# Reshaping a minibinder for a cupin domain-containing protein

The starting design is a 65-residue minibinder that lays two helices against its target, a cupin domain-containing protein from Alphaproteobacteria.

Target: MKQNLFLHLLNAAKDVYSSSSALKEFAPWPTDLSYEDKPVVLVPAVRQIKHWSDAHPLHKATQQVADYGNWKQSYTEDEVGFGFLQDYGYLELYGPDGHFKTDAGRAYLGYWGRGLYYPWHRHEAEEIYSVVSGSGYFESQGQEAALLGSGETRMHCSNQPHALTMTDGPILTFVLWRGIGMEGLPLMGAE

Starting design: MLKKKLQKMMKKLSKLAFRVQNLKYIVEGKDPKIFKKLEKMLKKIKKASREVMKMLDEVEKEEKQ

Here is the predicted structure of the unmutated complex.
Amino acid sequence: MKQNLFLHLLNAAKDVYSSSSALKEFAPWPTDLSYEDKPVVLVPAVRQIKHWSDAHPLHKATQQVADYGNWKQSYTEDEVGFGFLQDYGYLELYGPDGHFKTDAGRAYLGYWGRGLYYPWHRHEAEEIYSVVSGSGYFESQGQEAALLGSGETRMHCSNQPHALTMTDGPILTFVLWRGIGMEGLPLMGAE
Amino acid sequence: MLKKKLQKMMKKLSKLAFRVQNLKYIVEGKDPKIFKKLEKMLKKIKKASREVMKMLDEVEKEEKQ
């Protein structure tokens, strides 16, 4: 059943959250999560996620829901080009438009493909990335750039510009948002 | 004035990066020589973006004094 797959995903994400002091310090786990039977929306990256194996339980759970997800892309082809749209996507695990509805916070599972560059952007919501599998080179205004892998985190303040580069392989991230602007979309550049 | 101009420059650099990246996608597996040149271009755009971001950081610190 579709709901059971998403419950498994939620539990795998909660295990990551519970094992991380950084994630726990960033936001409480919501207490009011309600399953939503959202329409399936697939993006080209779903095929890549399904064919990329990793032992991490949250990675496996993400693969298991991939064909049933309400996948999203925050940009149009005119903004980012056709190629970028083939290689990225995200799934809102919980939040105002999530597979689990809540107004208390927002969480994503985000995928960026091998070799992809996500140029400098920002958003009003505060954010913490946790790398599930793969790796990426994170650049954040006022912070030292770093290659981050599984279990590592990076926190961004409201409207702090940041960029992400993938090289030899893809990345799967678990991302929490909090604060004003949780319902907004990222802005390109440093505006 | 300077902050706004640097922010506009960052937006233009990010848009150029997407355009170069899309050209890499188009020629991948078809023209290795052009692909390699586009990789070099993207590296230069990333470098320029880092320099503009450093300048923005400096300007924003000065605003808070």

On the binder's first helix, F18 nestles among target V80, F84, P119 and M188, while N22 and Y25 meet the target's G81–Q86 stretch. The second helix reaches target Y117, W120, E139 and Q141. Throughout, residues numbered up to 65 are the binder's, and higher numbers are the target's.

All structures and shifts in binding here are computed, not measured. Each design is built on the best one so far, called the template, and compared with it.

## N22D + K46I

Does N22D + K46I bring about stronger predicted binding than the starting design? Yes, stronger binding is predicted. D22 keeps the hydrogen bonds to the backbone of target F82 and G83 and adds contact with F82, which binder I26 now also meets. I46 rests against target Y117, as the lysine did. Aspartate may suit backbone NH groups, and isoleucine an aromatic face, but neither change is tested alone. Both enter the template.

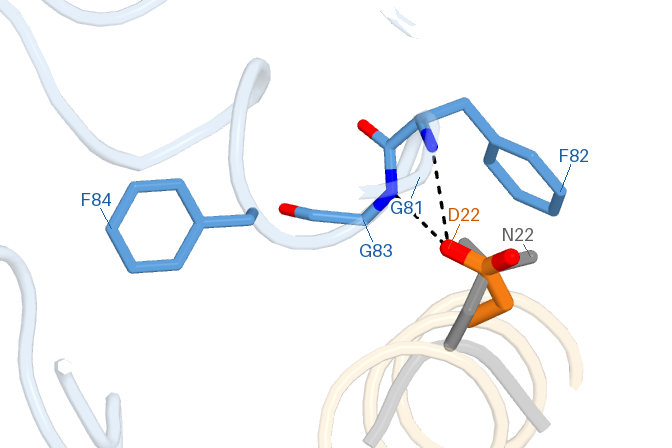
N22D beside target G81–F84, with the old side chain gray, the new one orange and target residues blue. Here and below, any dashes link polar atoms that lie close in one sampled model; some don't hold up in repeat predictions, and the text doesn't count them.

## D22I + I46V

How is predicted binding affected by D22I + I46V? Very negatively. V46 still reaches target Y117, but I22 retains only contact with G81. Its hydrocarbon side chain cannot replace the hydrogen bonds to F82 and G83, which is the likelier cause.

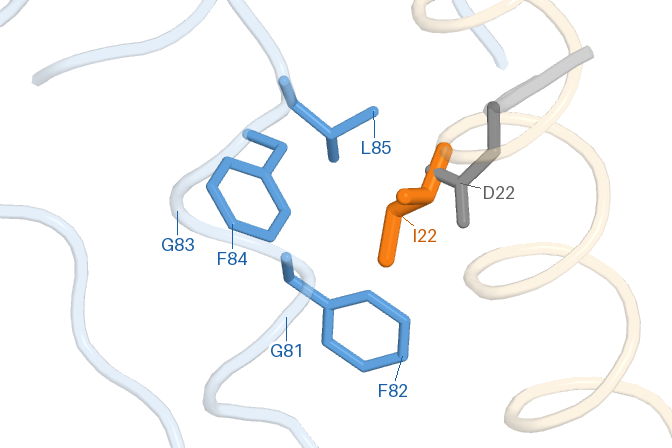
D22I beside target G81–L85.

## F18H + L42V

Relative to the template, is F18H + L42V predicted to bind more tightly or more loosely? More loosely. H18 gains a hydrogen bond to the backbone of target V80 but loses M188, while V42 stays against Y117. A smaller, polar ring may fill this nonpolar site less well, though the shorter valine could contribute.

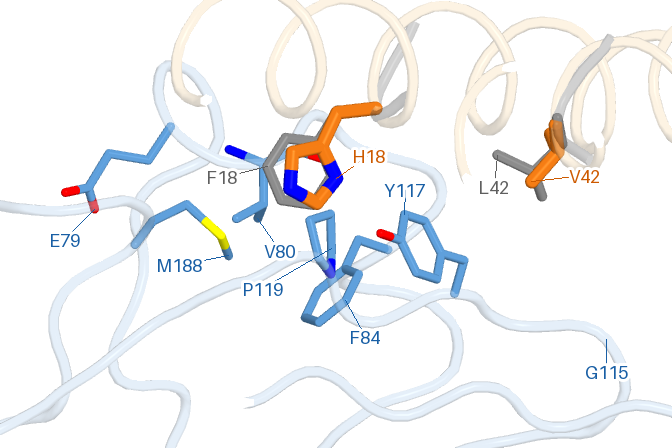
F18H + L42V with target V80, F84, Y117, P119 and M188.

## Q7F + M10L

Does Q7F + M10L strengthen binding in the model? Yes, it does. Q7 has no steady partner, whereas F7 lies against target A190 and E191. L10 keeps the methionine's contact with W120 and adds A190, although binder K11 loses E191. Covering more of the target's C-terminal loop plausibly helps. Both changes join the template, which now holds N22D + K46I + Q7F + M10L.

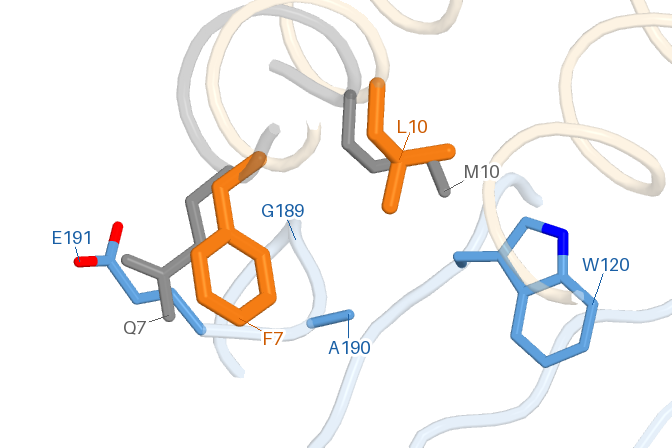
Q7F + M10L with target W120 and G189–E191.

## S14T + E60Q

What does S14T + E60Q do to computed binding? Very little. Threonine's extra methyl group lets position 14 reach target M188 as well as P119. Q60 hydrogen-bonds to target Q141 as the glutamate did, suggesting that charge is unnecessary there. Neither change is kept.

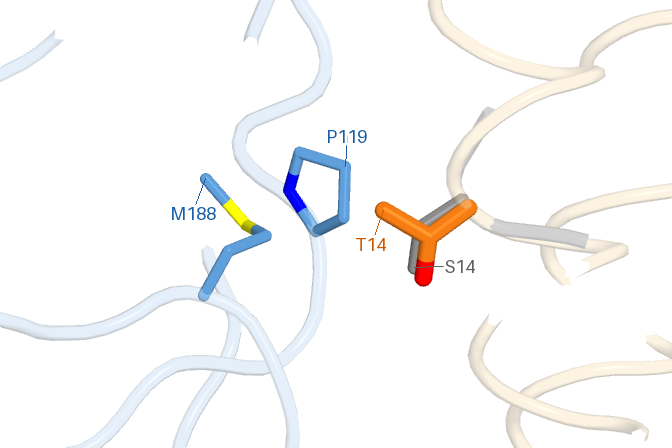
S14T with target P119 and M188.

## F18Y + Y25S

Is F18Y + Y25S expected to be a tighter or a looser binder than the template? Much looser. Y18 keeps the phenylalanine's partners, but S25 only grazes target G83, where the tyrosine covered F82, G83 and Q86. Losing that ring is a plausible cause, though the new hydroxyl at 18 may also be unwelcome among nonpolar neighbors.

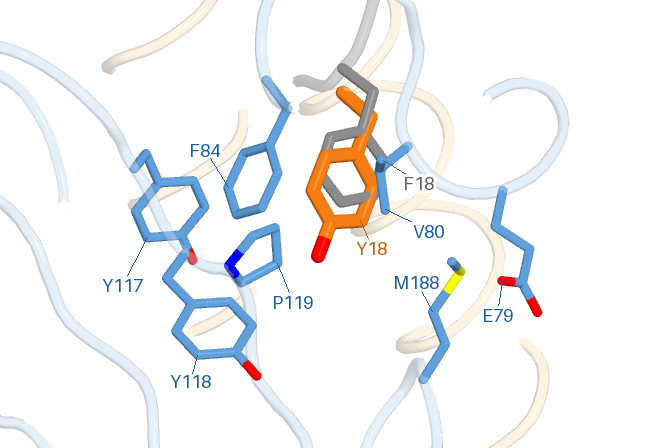
F18Y with target V80, F84, P119 and M188.

## L10F + K15Q

Does L10F + K15Q yield stronger predicted binding? No, it weakens sharply. F10 keeps target W120 but trades A190 for P161, and binder F7 shifts from A190 and E191 to R122. Q15 gives up only faint contacts with D78 and E79. The bulkier ring at 10 may disturb the fit against the target's C-terminal loop.

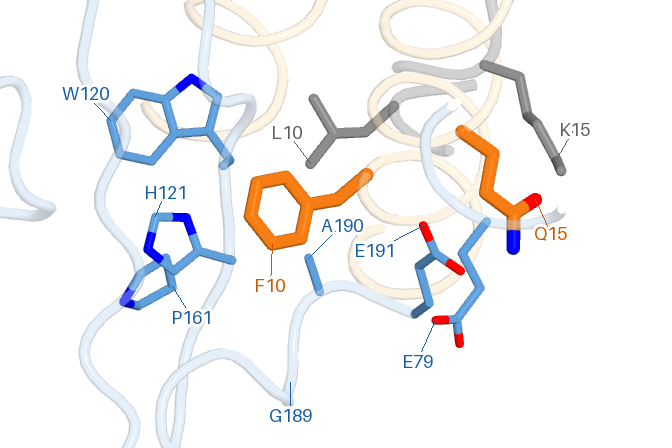
L10F + K15Q with target E79, W120, P161 and G189–E191.

## Q21Y + M53I

How does modelled binding respond to Q21Y + M53I? It falls steeply. Y21 finds target G83, F84 and L116 and hydrogen-bonds to D87, but abandons Y117 and the glutamine's bond to its backbone. I53 keeps W120 and Q141 while losing P161 and A190. The new contacts apparently cannot repay the losses, and either change could be responsible.

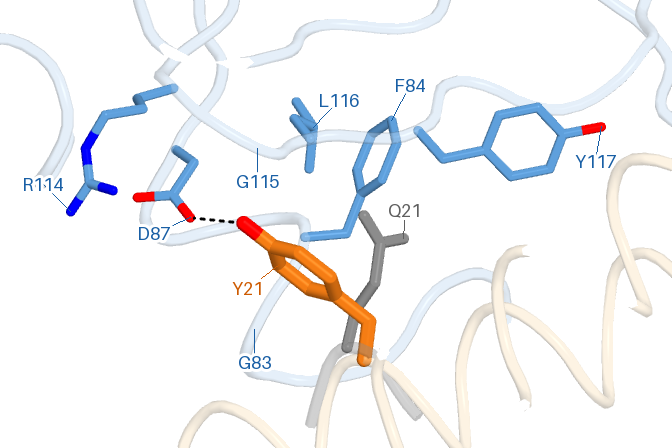
Q21Y with target G83, F84, D87, L116 and Y117.

## K4L + E60D

Relative to the template, is K4L + E60D tighter or looser? Neither; predicted affinity is about the same. L4 loses a glancing contact with target E191, and the shorter D60 no longer hydrogen-bonds to Q141. Both positions appear peripheral, and the template stays as it is.

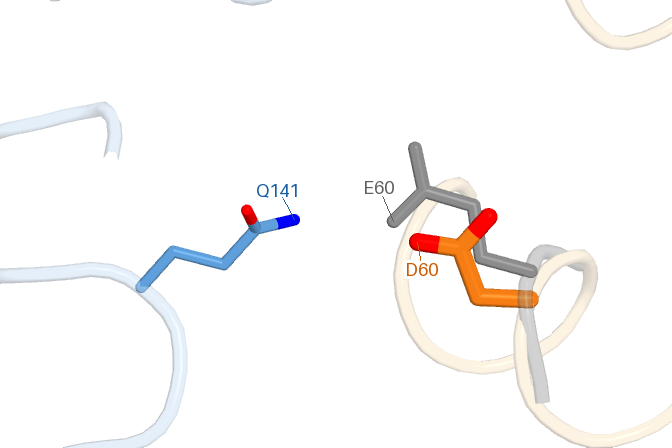
E60D with target Q141.

## D22A + R50Q

Does D22A + R50Q improve computed binding? No, it is far weaker. A22 loses the hydrogen bonds to target F82 and G83 and merely brushes G83. Q50 replaces the salt bridge to target E139 with a neutral hydrogen bond. Two polar anchors are compromised together, so their shares of the loss are unknown.

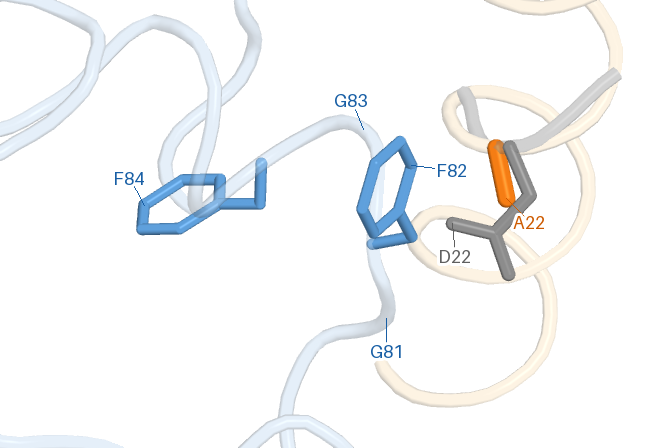
D22A beside target G81–F84.

## D22H + K24Y

How is predicted binding affected by D22H + K24Y? It suffers badly. H22 keeps the hydrogen bond to target F82 but loses G81 and G83. Y24 lacks the lysine's bond to the backbone of target G115. Both rings seem poorly shaped for the backbone groups that the template's side chains reach.

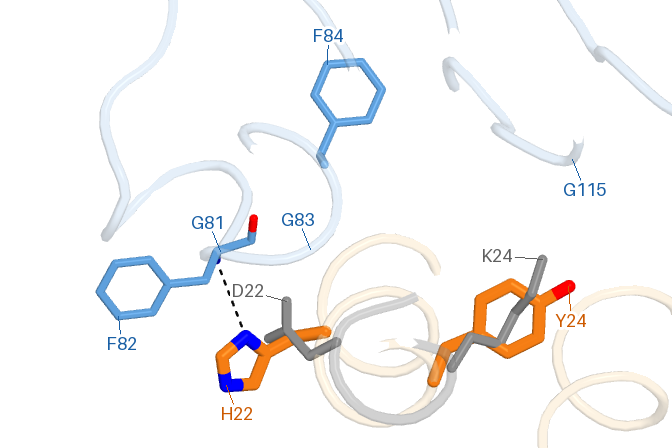
D22H + K24Y with target G81–F84 and G115.

## K4R + D22Y

Is K4R + D22Y modelled as a tighter or a looser binder? Looser. R4 loses only a marginal contact with target E191, so position 22 is the likelier cause. Y22 leans on F82 but makes neither backbone hydrogen bond. Aromatic contact may compensate in part, since the drop is smaller than with the other replacements for D22, although their accompanying changes differ.

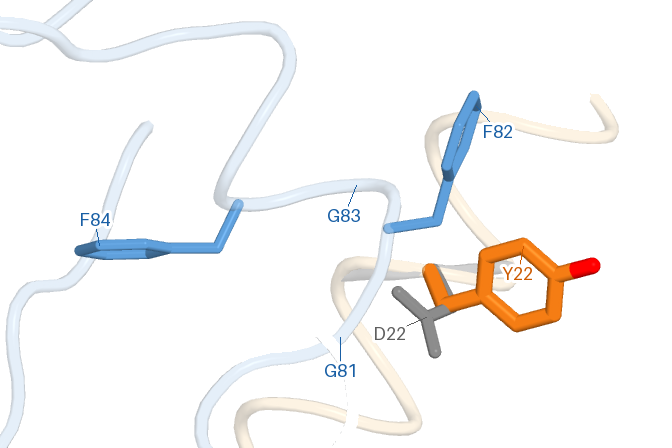
D22Y beside target G81–F84.

## D22V + Y25Q

Does D22V + Y25Q bring about stronger predicted binding? No, it weakens greatly. V22 holds only target G81, and Q25 only Q86. Both positions thus let go of F82 and G83, probably undoing the hydrogen bonding and the aromatic cover of one patch at once.

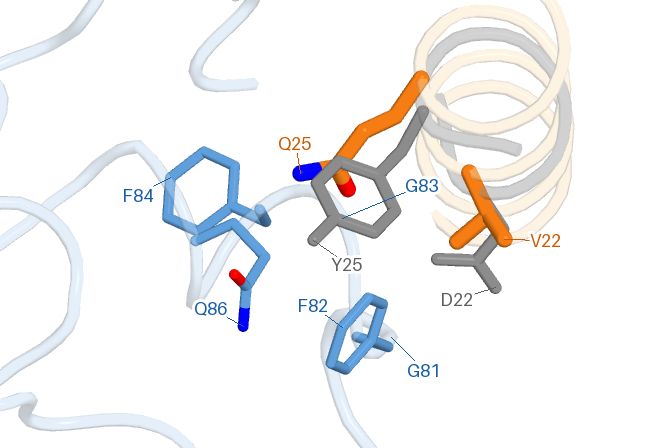
D22V + Y25Q with target G81–F84 and Q86.

## F18V + R19Y

What is the expected effect of F18V + R19Y on binding? A negative one. Position 19 has no steady target contact before or after. V18 keeps target V80 and P119 but cannot reach F84 or M188, which suggests that this site needs size as well as hydrophobicity.

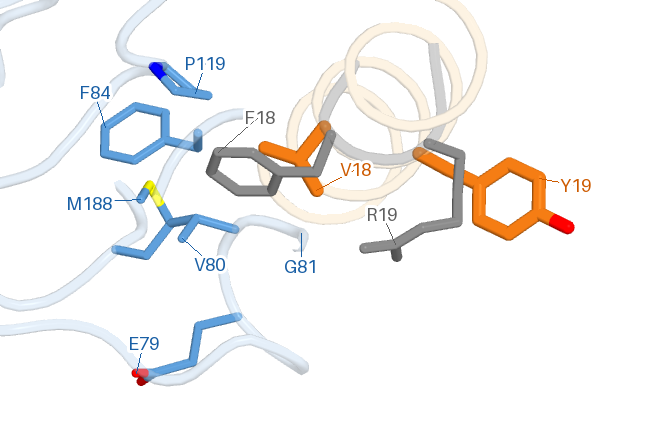
F18V + R19Y with target V80, F84, P119 and M188.

## K24Y + I46K

Against the template, is K24Y + I46K predicted to be tighter or looser? Looser. Y24 again lacks the hydrogen bond to target G115. K46, the starting residue, still meets Y117, but brings a charge and more flexibility than isoleucine. Either change could account for the decline.

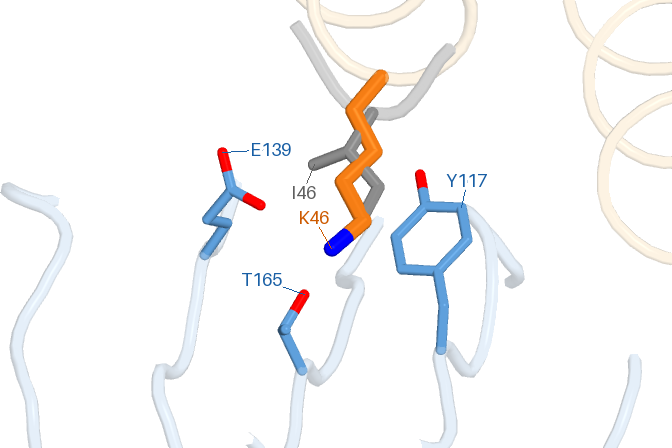
I46K with target Y117, E139 and T165.

## F7N + Y25H

Does F7N + Y25H strengthen modelled binding? No; it roughly matches the template. N7 replaces the ring's contacts with hydrogen bonds to the backbone of target A190 and E191. H25 preserves the tyrosine's contacts with F82, G83 and Q86, as serine and glutamine do not, so a flat ring may be what counts. Neither change is carried forward.

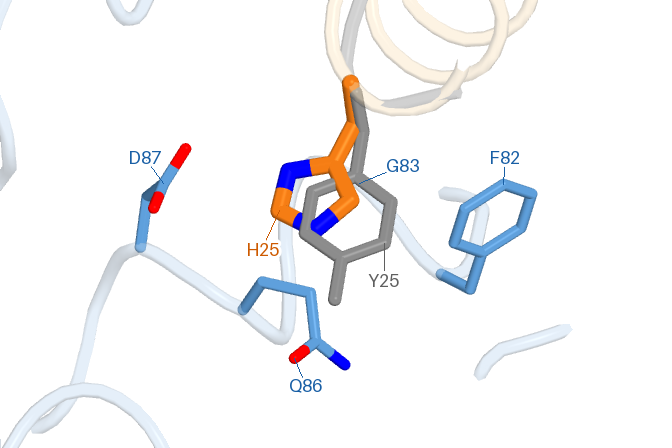
Y25H with target F82, G83, Q86 and D87.

## F7H + K11F

How is predicted binding affected by F7H + K11F? It isn't, really. H7 keeps target A190 and E191, and F11 settles against M188, which the lysine only skims. Binder K15 also gains a hydrogen bond to the backbone of E79. The contacts do not explain why these additions bring no gain, and the template stands.

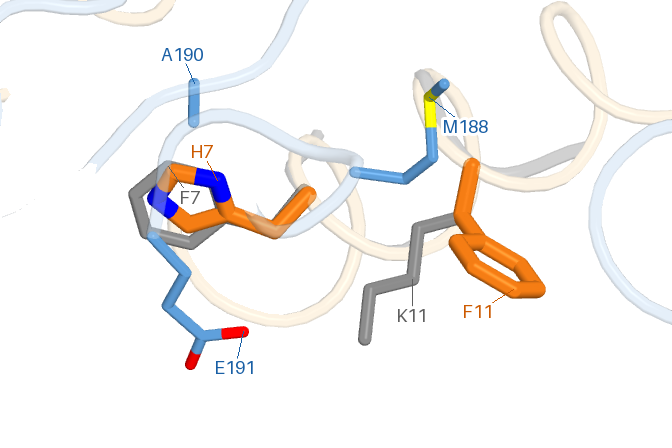
F7H + K11F with target M188, A190 and E191.

## The resulting design

The best design overall carries Q7F + M10L + N22D + K46I. It is predicted to bind far better than the starting design, with a confidently modelled interface.

Final design: MLKKKLFKMLKKLSKLAFRVQDLKYIVEGKDPKIFKKLEKMLKKIIKASREVMKMLDEVEKEEKQ

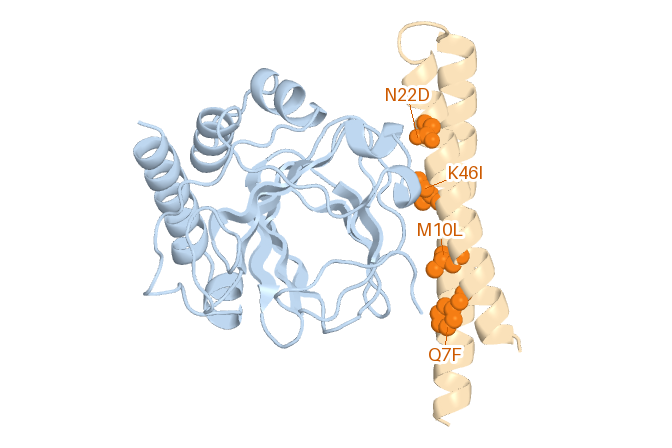
The whole final complex, with the target pale blue, the binder pale orange and side chains that differ from the start as orange spheres.

## What this target wants from a binder

Because the changes come in pairs, preferences at single positions are inferences. The predictions most consistently favor aspartate at binder position 22, a short hydrogen-bond acceptor for the backbone of target F82 and G83. Nearby, they favor phenylalanine at 18, among V80, F84, P119 and M188, and a ring at 25, either tyrosine or histidine.

Around target Y117, the favored set is Q21, L42 and I46, with K24 bonding to the backbone of G115. R50 pairs with target E139, and M53 spans W120, Q141, P161 and A190. Leucine at 10 suits W120 and A190, while position 7 can engage A190 and E191 through either a ring or hydrogen bonds. Positions 4, 11, 14 and 60 appear tolerant of the changes tried.

The predictions argue against aliphatic or aromatic replacements at 22, shrinking 18, removing the ring at 25, and placing large rings at 10, 21 or 24. They favor preserving the backbone hydrogen bonds and nonpolar fit at the center over simply adding contacts at the edges.